Nanobody substitutions against a Synergistota acylphosphatase

The target is an acylphosphatase from Synergistota: MTLIRKRFLVMGTVQGVGFRHFAARMAMKFGVTGWVRNLPDGAVEVHAQGEREAMDKMEQWLRKGPSSATVTRLVVLETPLKDGESSFAIRHH

The starting nanobody, numbered sequentially along the chain like the target: QVQLQESGGGLVQAGGSLRLSCKASGIIFSILVMTWYRQAPGKERELVALIRSGGTIFTVDSVKGRFTISRDNVQNTVYLEMNNLKPEDTAVYYCNAFRQKTGREYWGQGTQVTVSS

Backbone model:
């Protein structure tokens, strides 16, 4: 069992369309921990951690988003693991 | 016509510094997401740093603390300040402009950076 962690920048028409709530729901379904937030200029930032198969499903979902969103680009960065992360949260700015 | 023109590449010794520039013309620069990519011999092109229209920056961990991306919306230019250069930074560096809402993107021709030991 090997955890990986990634940081995602989701670009497109992705705010005001329920993106964060759907992302949290899908993270729970896949067994992915982390958090999601809106950025001031219209993108969504996601930090996600889980087993490779779960993370692949999460990444694949993020490339499309909910039907109400249009994702035009997904930037994916590998990041260091975070110990003790047990949930997926929606963060506010 | 949209054009992106990179400059500032060259040969430098390890530990040295370079500043890359990319000037955009033929497009409204202030709404673009500007990105530097690089491609080393035998490797796929990889993202190095990105600066959003609102100024938010994303930088890959391998260059974090050494490379700084910035933009000048008056001069329609994005910069990559590269410090403490290492041989593994040797690559062709490409400027990319991206319109977030439409997915439209543009590429520069690339500038070679070579870091010798």
């Amino acid at each position: 069992m090997t955890l990986i962690r990634k940081r995602f920048l989701v670009m497109g028409t992705v705010q005001g369309v329920g993106f964060r709530h759907f992302a949290a729901r899908m993270a729970m379904k896949f067994g992915v921990t982390g958090w999601v937030r809106n950025l001031p200029d219209g993108a969504v930032e996601v930090h996600a951690q889980g087993e490779r198969e779960a993370m692949d499903k999460m990444e694949q979902w993020l490339r499309k988003g909910p039907s109400s969103a249009t994702v035009t680009r997904l930037v994916v960065l590998e990041t260091p693991l975070k110990d003790g992360e047990s949930s997926f949260a929606i963060r506010h700015h | 016509q949209v054009q992106l023109q990179e400059s500032g590449g060259g040969l430098v010794q390890a530990g040295g510094s370079l500043r890359l520039s990319c000037k955009a013309s033929g497009i409204i620069f202030s709404i673009l997401v500007m990105t530097w990519y690089r491609q080393a011999p035998g490797k796929e092109r990889e993202l190095v740093a990105l600066i959003r229209s609102g100024g938010t920056i994303f930088t890959v961990d391998s260059v974090k603390g050494r490379f700084t991306i910035s933009r000048d919306n008056v001069q329609n230019t994005v910069y990559l300040e590269m410090n403490n250069l290492k041989p593994e930074d040797t690559a062709v560096y490409y400027c990319n402009a991206f319109r977030q809402k439409t997915g439209r993107e543009y590429w520069g021709q690339g500038t070679q950076v070579t870091v010798s030991s």

Every structure and binding effect described here is a computed prediction, and none has been measured.

What does methionine do in place of Phe58, in the nanobody's CDR2? Computed binding stays about level, so the starting design remains the parent, the best design so far and the basis for the next variant. The phenylalanine lies against the target's Arg7, Leu9, Leu39, Glu45 and Leu77. Methionine keeps Arg7, Leu9 and Leu77, which suggests that a flexible hydrophobic chain can do much of the ring's job.

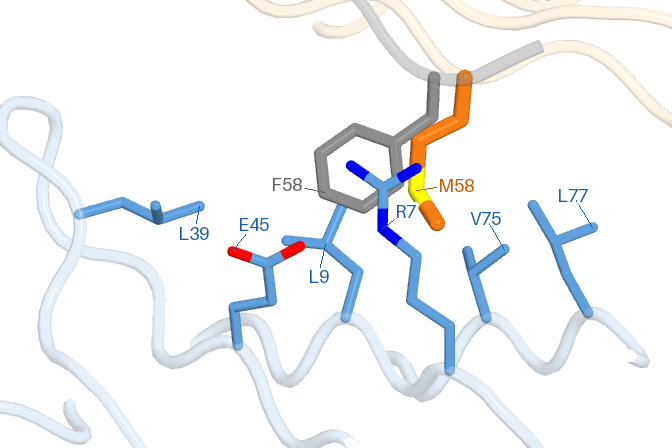
Methionine in place of Phe58 near the target's Arg7, Leu9 and Leu77, with the old side chain gray, the new one orange and target residues blue. In every panel, a dashed line is a polar contact in that particular model; the text follows the consensus of the predictions, so the two can differ.

How does the design fare with glutamine in place of Asn96, in CDR3? The predicted effect is negative, and the substitution is dropped. Asparagine forms a hydrogen bond to the target's Arg73. Glutamine offers the same amide on a longer arm, but the model cannot place this variant reliably, so its contacts are unknown.

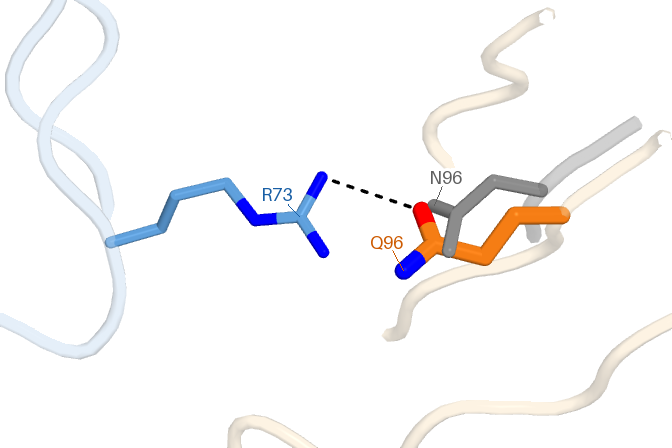
Glutamine in place of Asn96, with the target's Arg73.

What about asparagine in place of Phe98, also in CDR3? The modelled interface deteriorates sharply, and the parent stays. The phenylalanine rests against Met11, Thr72 and Arg73 of the target, while the variant has no dependable binding position. A small polar amide is probably a poor replacement for a ring that can cover both a methionine and the long stem of an arginine.

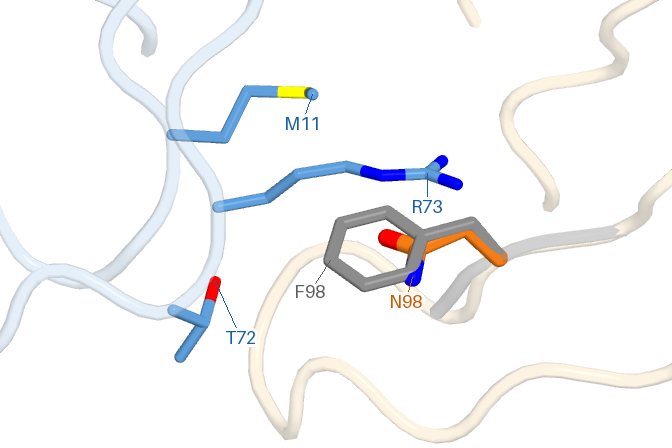
Asparagine in place of Phe98, laid onto the parent's pose beside the target's Met11, Thr72 and Arg73.

What happens in CDR1 with threonine in place of Val33? It is expected to help, and this variant becomes the parent. Threonine has much the same shape as valine, with a hydroxyl replacing a methyl, and both touch the target's Met11.

The differences lie elsewhere. The nanobody's Leu50 takes over from Leu47 against the target's Val75, Thr56 meets the target's Leu39, and the backbone of Ile57 hydrogen-bonds to the target's Arg7, while Arg52 leaves the target's Ala43. The gain may come from this resettling of CDR2.

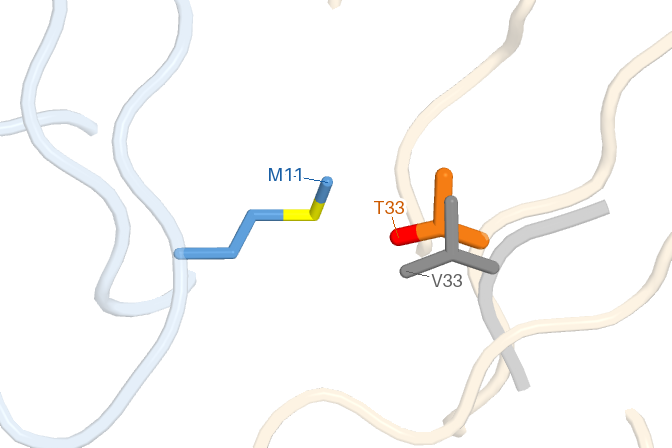
Threonine in place of Val33, with the target's Met11.

How does CDR3 respond to glutamine in place of Gly103? By the model, the nanobody is far less likely to bind, and glycine is kept. The glycine only grazes the target's Thr72, and the variant cannot be positioned with confidence. There may be no room for a side chain, or the loop may need a backbone shape that glycine adopts most easily.

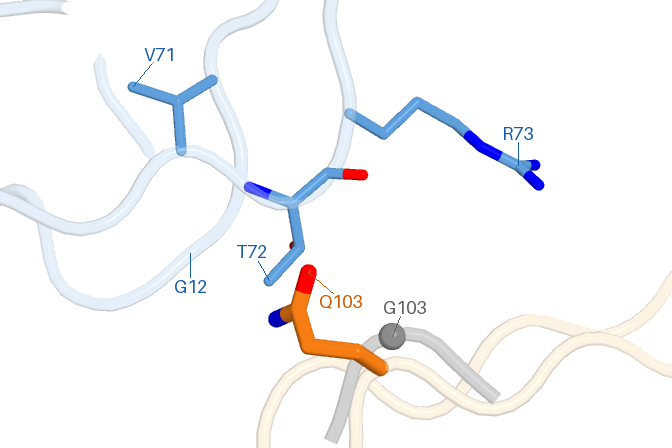
Glutamine in place of Gly103, laid onto the parent's pose near the target's Gly12, Val71, Thr72 and Arg73.

With Thr33 present, what does methionine in place of Phe58 do? Predicted binding is essentially unchanged, and so is the parent. Here the ring touches the target's Arg7, Phe8, Leu9, Glu45 and Leu77. Methionine gives up Phe8 and Glu45 but reaches Val75, apparently an even trade.

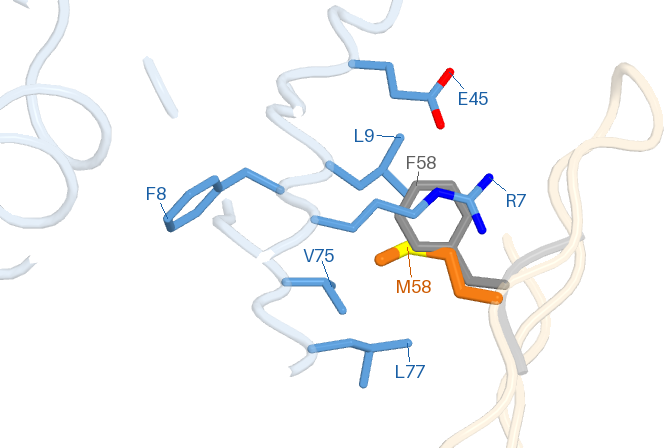
Methionine in place of Phe58, with the target's Arg7, Phe8, Leu9, Glu45, Val75 and Leu77.

What comes of leucine in place of Gly55, in CDR2? Computed binding goes up, and Leu55 joins Thr33 in the parent. The glycine only brushes the target's Asp41, and the leucine makes no lasting contact with the target at all. The contacts do not explain the gain, though an effect on the loop's shape is possible.

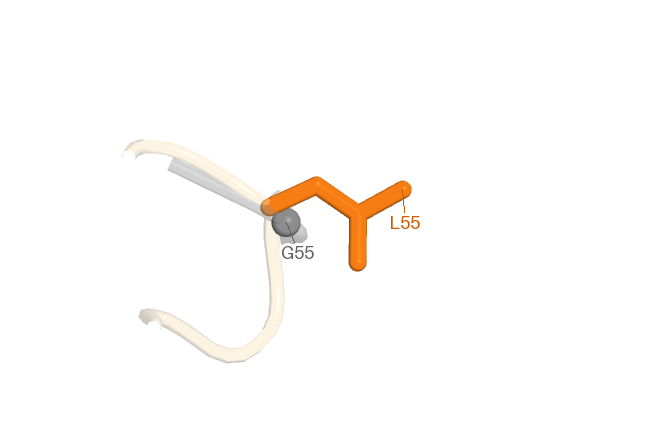
Leucine in place of Gly55, with no target residue close enough to be drawn.

And leucine in place of Phe58? This is expected to hurt, so phenylalanine stays. Leucine holds on to the target's Arg7, Leu9 and Leu77 but loses Phe8 and Glu45. Methionine managed with the same partners in the starting design, so the lost contacts are not the whole explanation. A shorter, branched side chain may simply fit this surface less snugly.

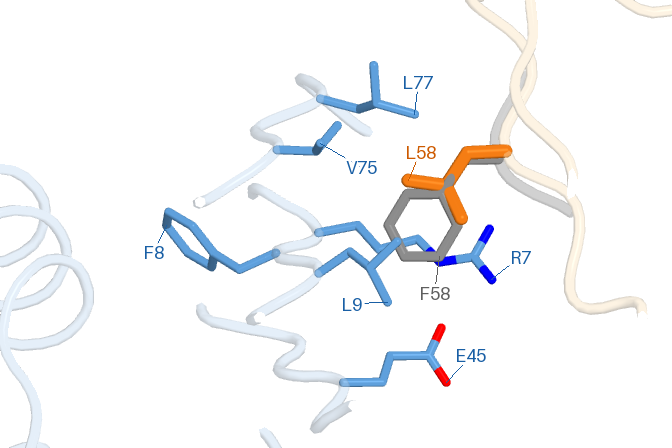
Leucine in place of Phe58, with the target's Arg7, Phe8, Leu9, Glu45 and Leu77.

What is the effect of aspartate in place of Gly54, in CDR2? The prediction is strongly negative, and the variant is set aside. The glycine's backbone hydrogen-bonds to the target's Asp41, whereas the variant yields no trustworthy pose. Repulsion between neighboring carboxylates is a plausible cause, as is the loss of glycine's flexibility.

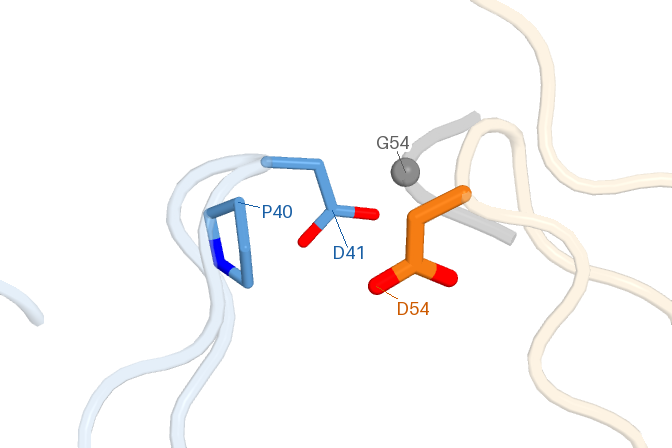
Aspartate in place of Gly54, with the target's Pro40 and Asp41.

How does glutamine in place of Asn96 behave in the current parent? Computed binding goes down, and asparagine is retained. By now the asparagine has only a faint contact with the target's Arg73, while glutamine makes a hydrogen bond to it. The contacts therefore don't account for the loss, and they show that an added hydrogen bond need not mean a better design.

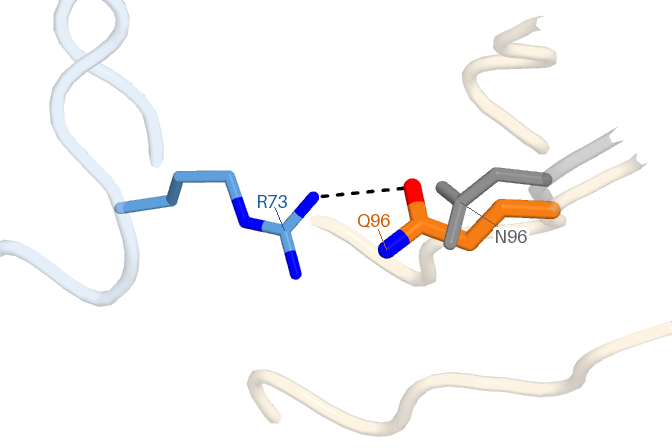
Glutamine in place of Asn96, beside the target's Arg73.

What follows from phenylalanine in place of Thr33? It is expected to hurt badly, so threonine stays. The ring extends beyond the target's Met11 to Leu9 and Asp41, and the nanobody's Asn96 regains its hydrogen bond to the target's Arg73. But Arg52 comes away from Leu9 and Met11, and Gly54 loses its backbone bond to Asp41. The bulky ring seems to make its contacts at the expense of CDR2.

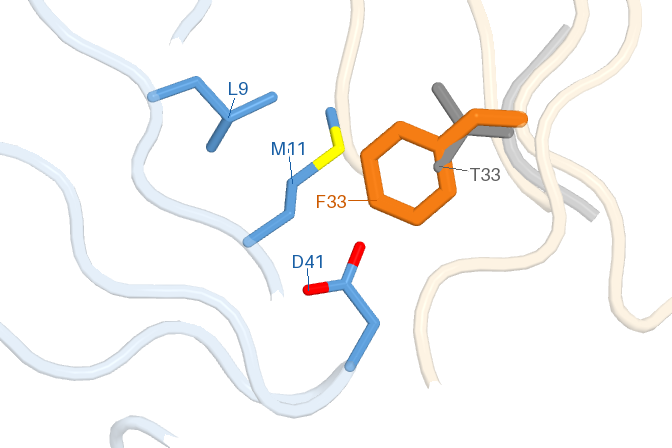
Phenylalanine in place of Thr33, with the target's Leu9, Met11 and Asp41.

What does tryptophan in place of Gln100 do to CDR3? Modelled binding falls steeply, and the substitution is not kept. Glutamine nestles against the target's Met11, Gly12 and Ala43, hydrogen-bonds to the backbone of Gly12 and Gly42, and bonds to Thr72 through its own backbone. The variant has no reliable placement. Tryptophan is probably too large here, and it cannot both donate and accept hydrogen bonds as an amide does.

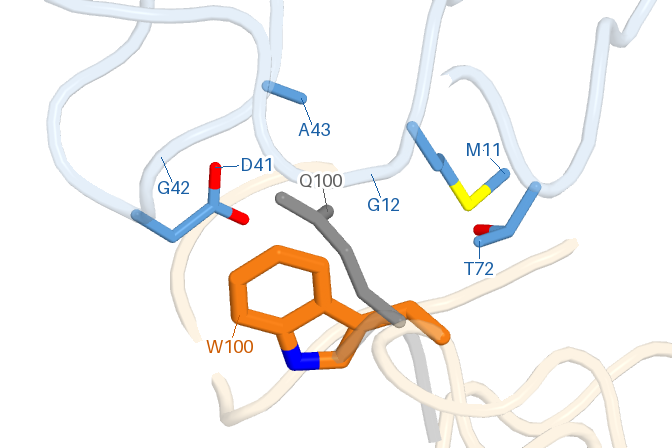
Tryptophan in place of Gln100, with the target's Met11, Gly12, Gly42, Ala43 and Thr72.

How about leucine in place of Gly103? The predicted effect is large and negative, leaving the parent as it was. Glycine's light touch on the target's Thr72 again gives way to a complex the model cannot settle. Since polar and hydrophobic replacements fare alike, the position likely depends on glycine's small size or backbone freedom.

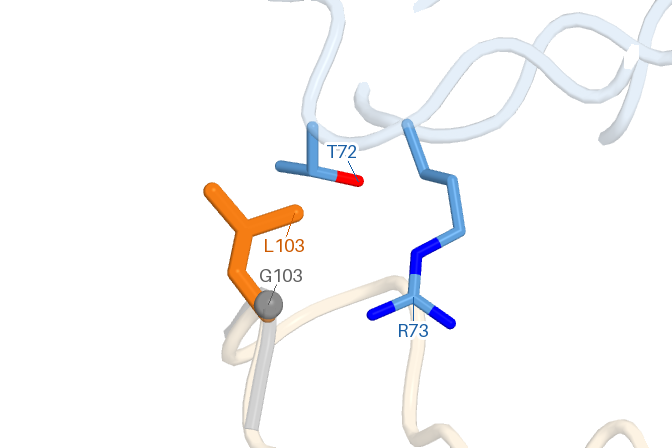
Leucine in place of Gly103, laid onto the parent's pose near the target's Thr72 and Arg73.

Back in CDR2, what does threonine in place of Arg52 do? The modelled interface improves, and Thr52 is carried into the parent. Arginine lies against the target's Leu9, Met11 and Asp41, forming a salt bridge with Asp41 and a hydrogen bond to its backbone. Threonine only touches and hydrogen-bonds to Asp41.

Nearby, the nanobody's Gln100 switches a hydrogen bond from the target's Gly42 backbone to that of Asp41, and Phe58 loses the target's Glu45. Perhaps a short polar residue satisfies Asp41 without the cost of immobilizing a long, charged side chain.

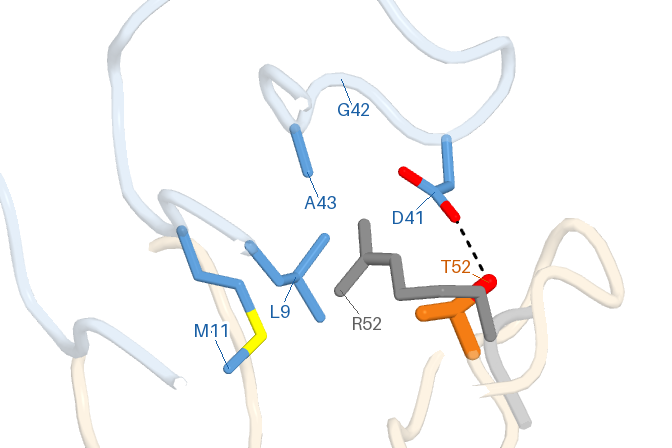
Threonine in place of Arg52, with the target's Leu9, Met11 and Asp41.

Alongside Thr52, how does methionine in place of Phe58 perform? The model sees no clear difference in binding, and phenylalanine remains. Methionine keeps the target's Arg7, Leu9 and Leu77 and exchanges Phe8 for Val75. The nanobody's Gln100 also loses its hydrogen bond to the target's Gly12 backbone, with no evident net cost.

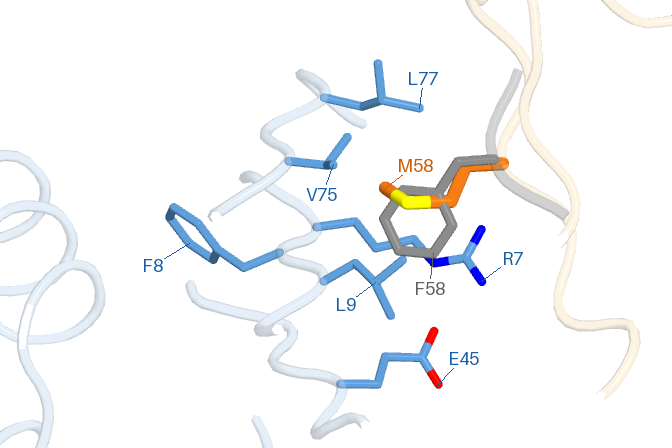
Methionine in place of Phe58, with the target's Arg7, Phe8, Leu9, Val75 and Leu77.

What happens with glutamate in place of Phe98? The variant is much less likely to bind, by the model, and is discarded. Glutamate could in principle pair with the target's Arg73, but no convincing pose emerges. As with asparagine, the likely problem is losing the ring's nonpolar cover over Met11, Thr72 and Arg73.

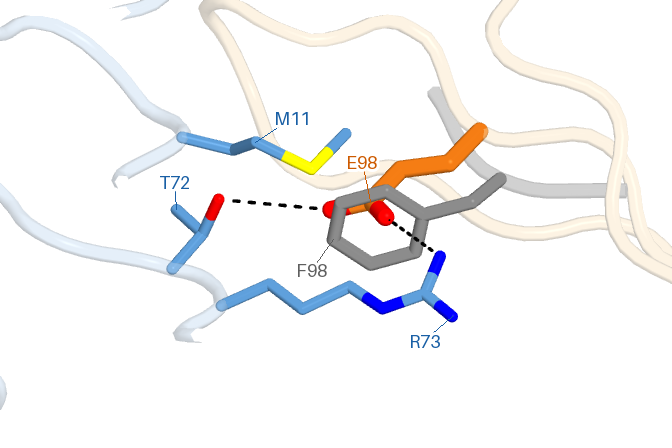
Glutamate in place of Phe98, with the target's Met11, Thr72 and Arg73.

And what of tyrosine in place of Phe98? It is expected to hurt, though less than asparagine or glutamate, and is not adopted. The ring stays against the target's Met11 and Arg73 and now hydrogen-bonds to Thr72.

Elsewhere, the nanobody's Tyr37 gains a hydrogen bond to Arg73, but Leu50 leaves the target's Val75. Gln100 loses its backbone bond to Thr72 and shifts from the target's Asp41 backbone to that of Gly42. Accommodating the hydroxyl appears to disturb a fit that already suits phenylalanine.

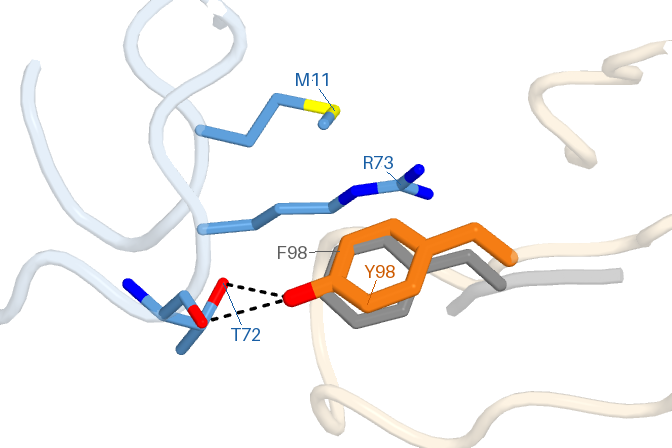
Tyrosine in place of Phe98, with the target's Met11, Thr72 and Arg73.

The best design overall carries threonine in place of Val33, threonine in place of Arg52 and leucine in place of Gly55. Its predicted binding is far better than that of the starting nanobody, and its interface is modelled with confidence.

Its sequence is: QVQLQESGGGLVQAGGSLRLSCKASGIIFSILTMTWYRQAPGKERELVALITSGLTIFTVDSVKGRFTISRDNVQNTVYLEMNNLKPEDTAVYYCNAFRQKTGREYWGQGTQVTVSS

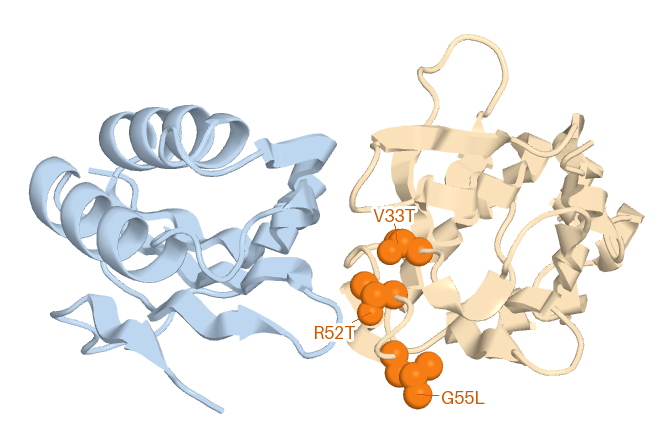
The final complex, with the target pale blue, the nanobody pale orange and the side chains that differ from the start as orange spheres.

For this target, the predictions favor hydrophobic cover across the exposed strands, with well-placed polar groups around it. On the nanobody, position 98 wants phenylalanine over the target's Met11, Thr72 and Arg73. Position 58 takes phenylalanine or methionine against the target's Arg7, Leu9 and Leu77, and Leu50 covers the target's Leu9 and Val75.

Small threonines suit position 33, beside the target's Met11, and position 52, beside its Asp41. The nanobody's Gln100 supplies hydrogen bonds to the target's backbone and Glu105 a salt bridge to its Arg73, while Thr56 and the Ile57 backbone engage its Leu39 and Arg7. Leucine is favored at 55, for reasons the contacts leave open.

The predictions argue against large aromatics at nanobody positions 33 and 100, polar groups at 98, leucine at 58, glutamine at 96 and aspartate at 54 next to the target's Asp41. They also favor leaving position 103 as glycine.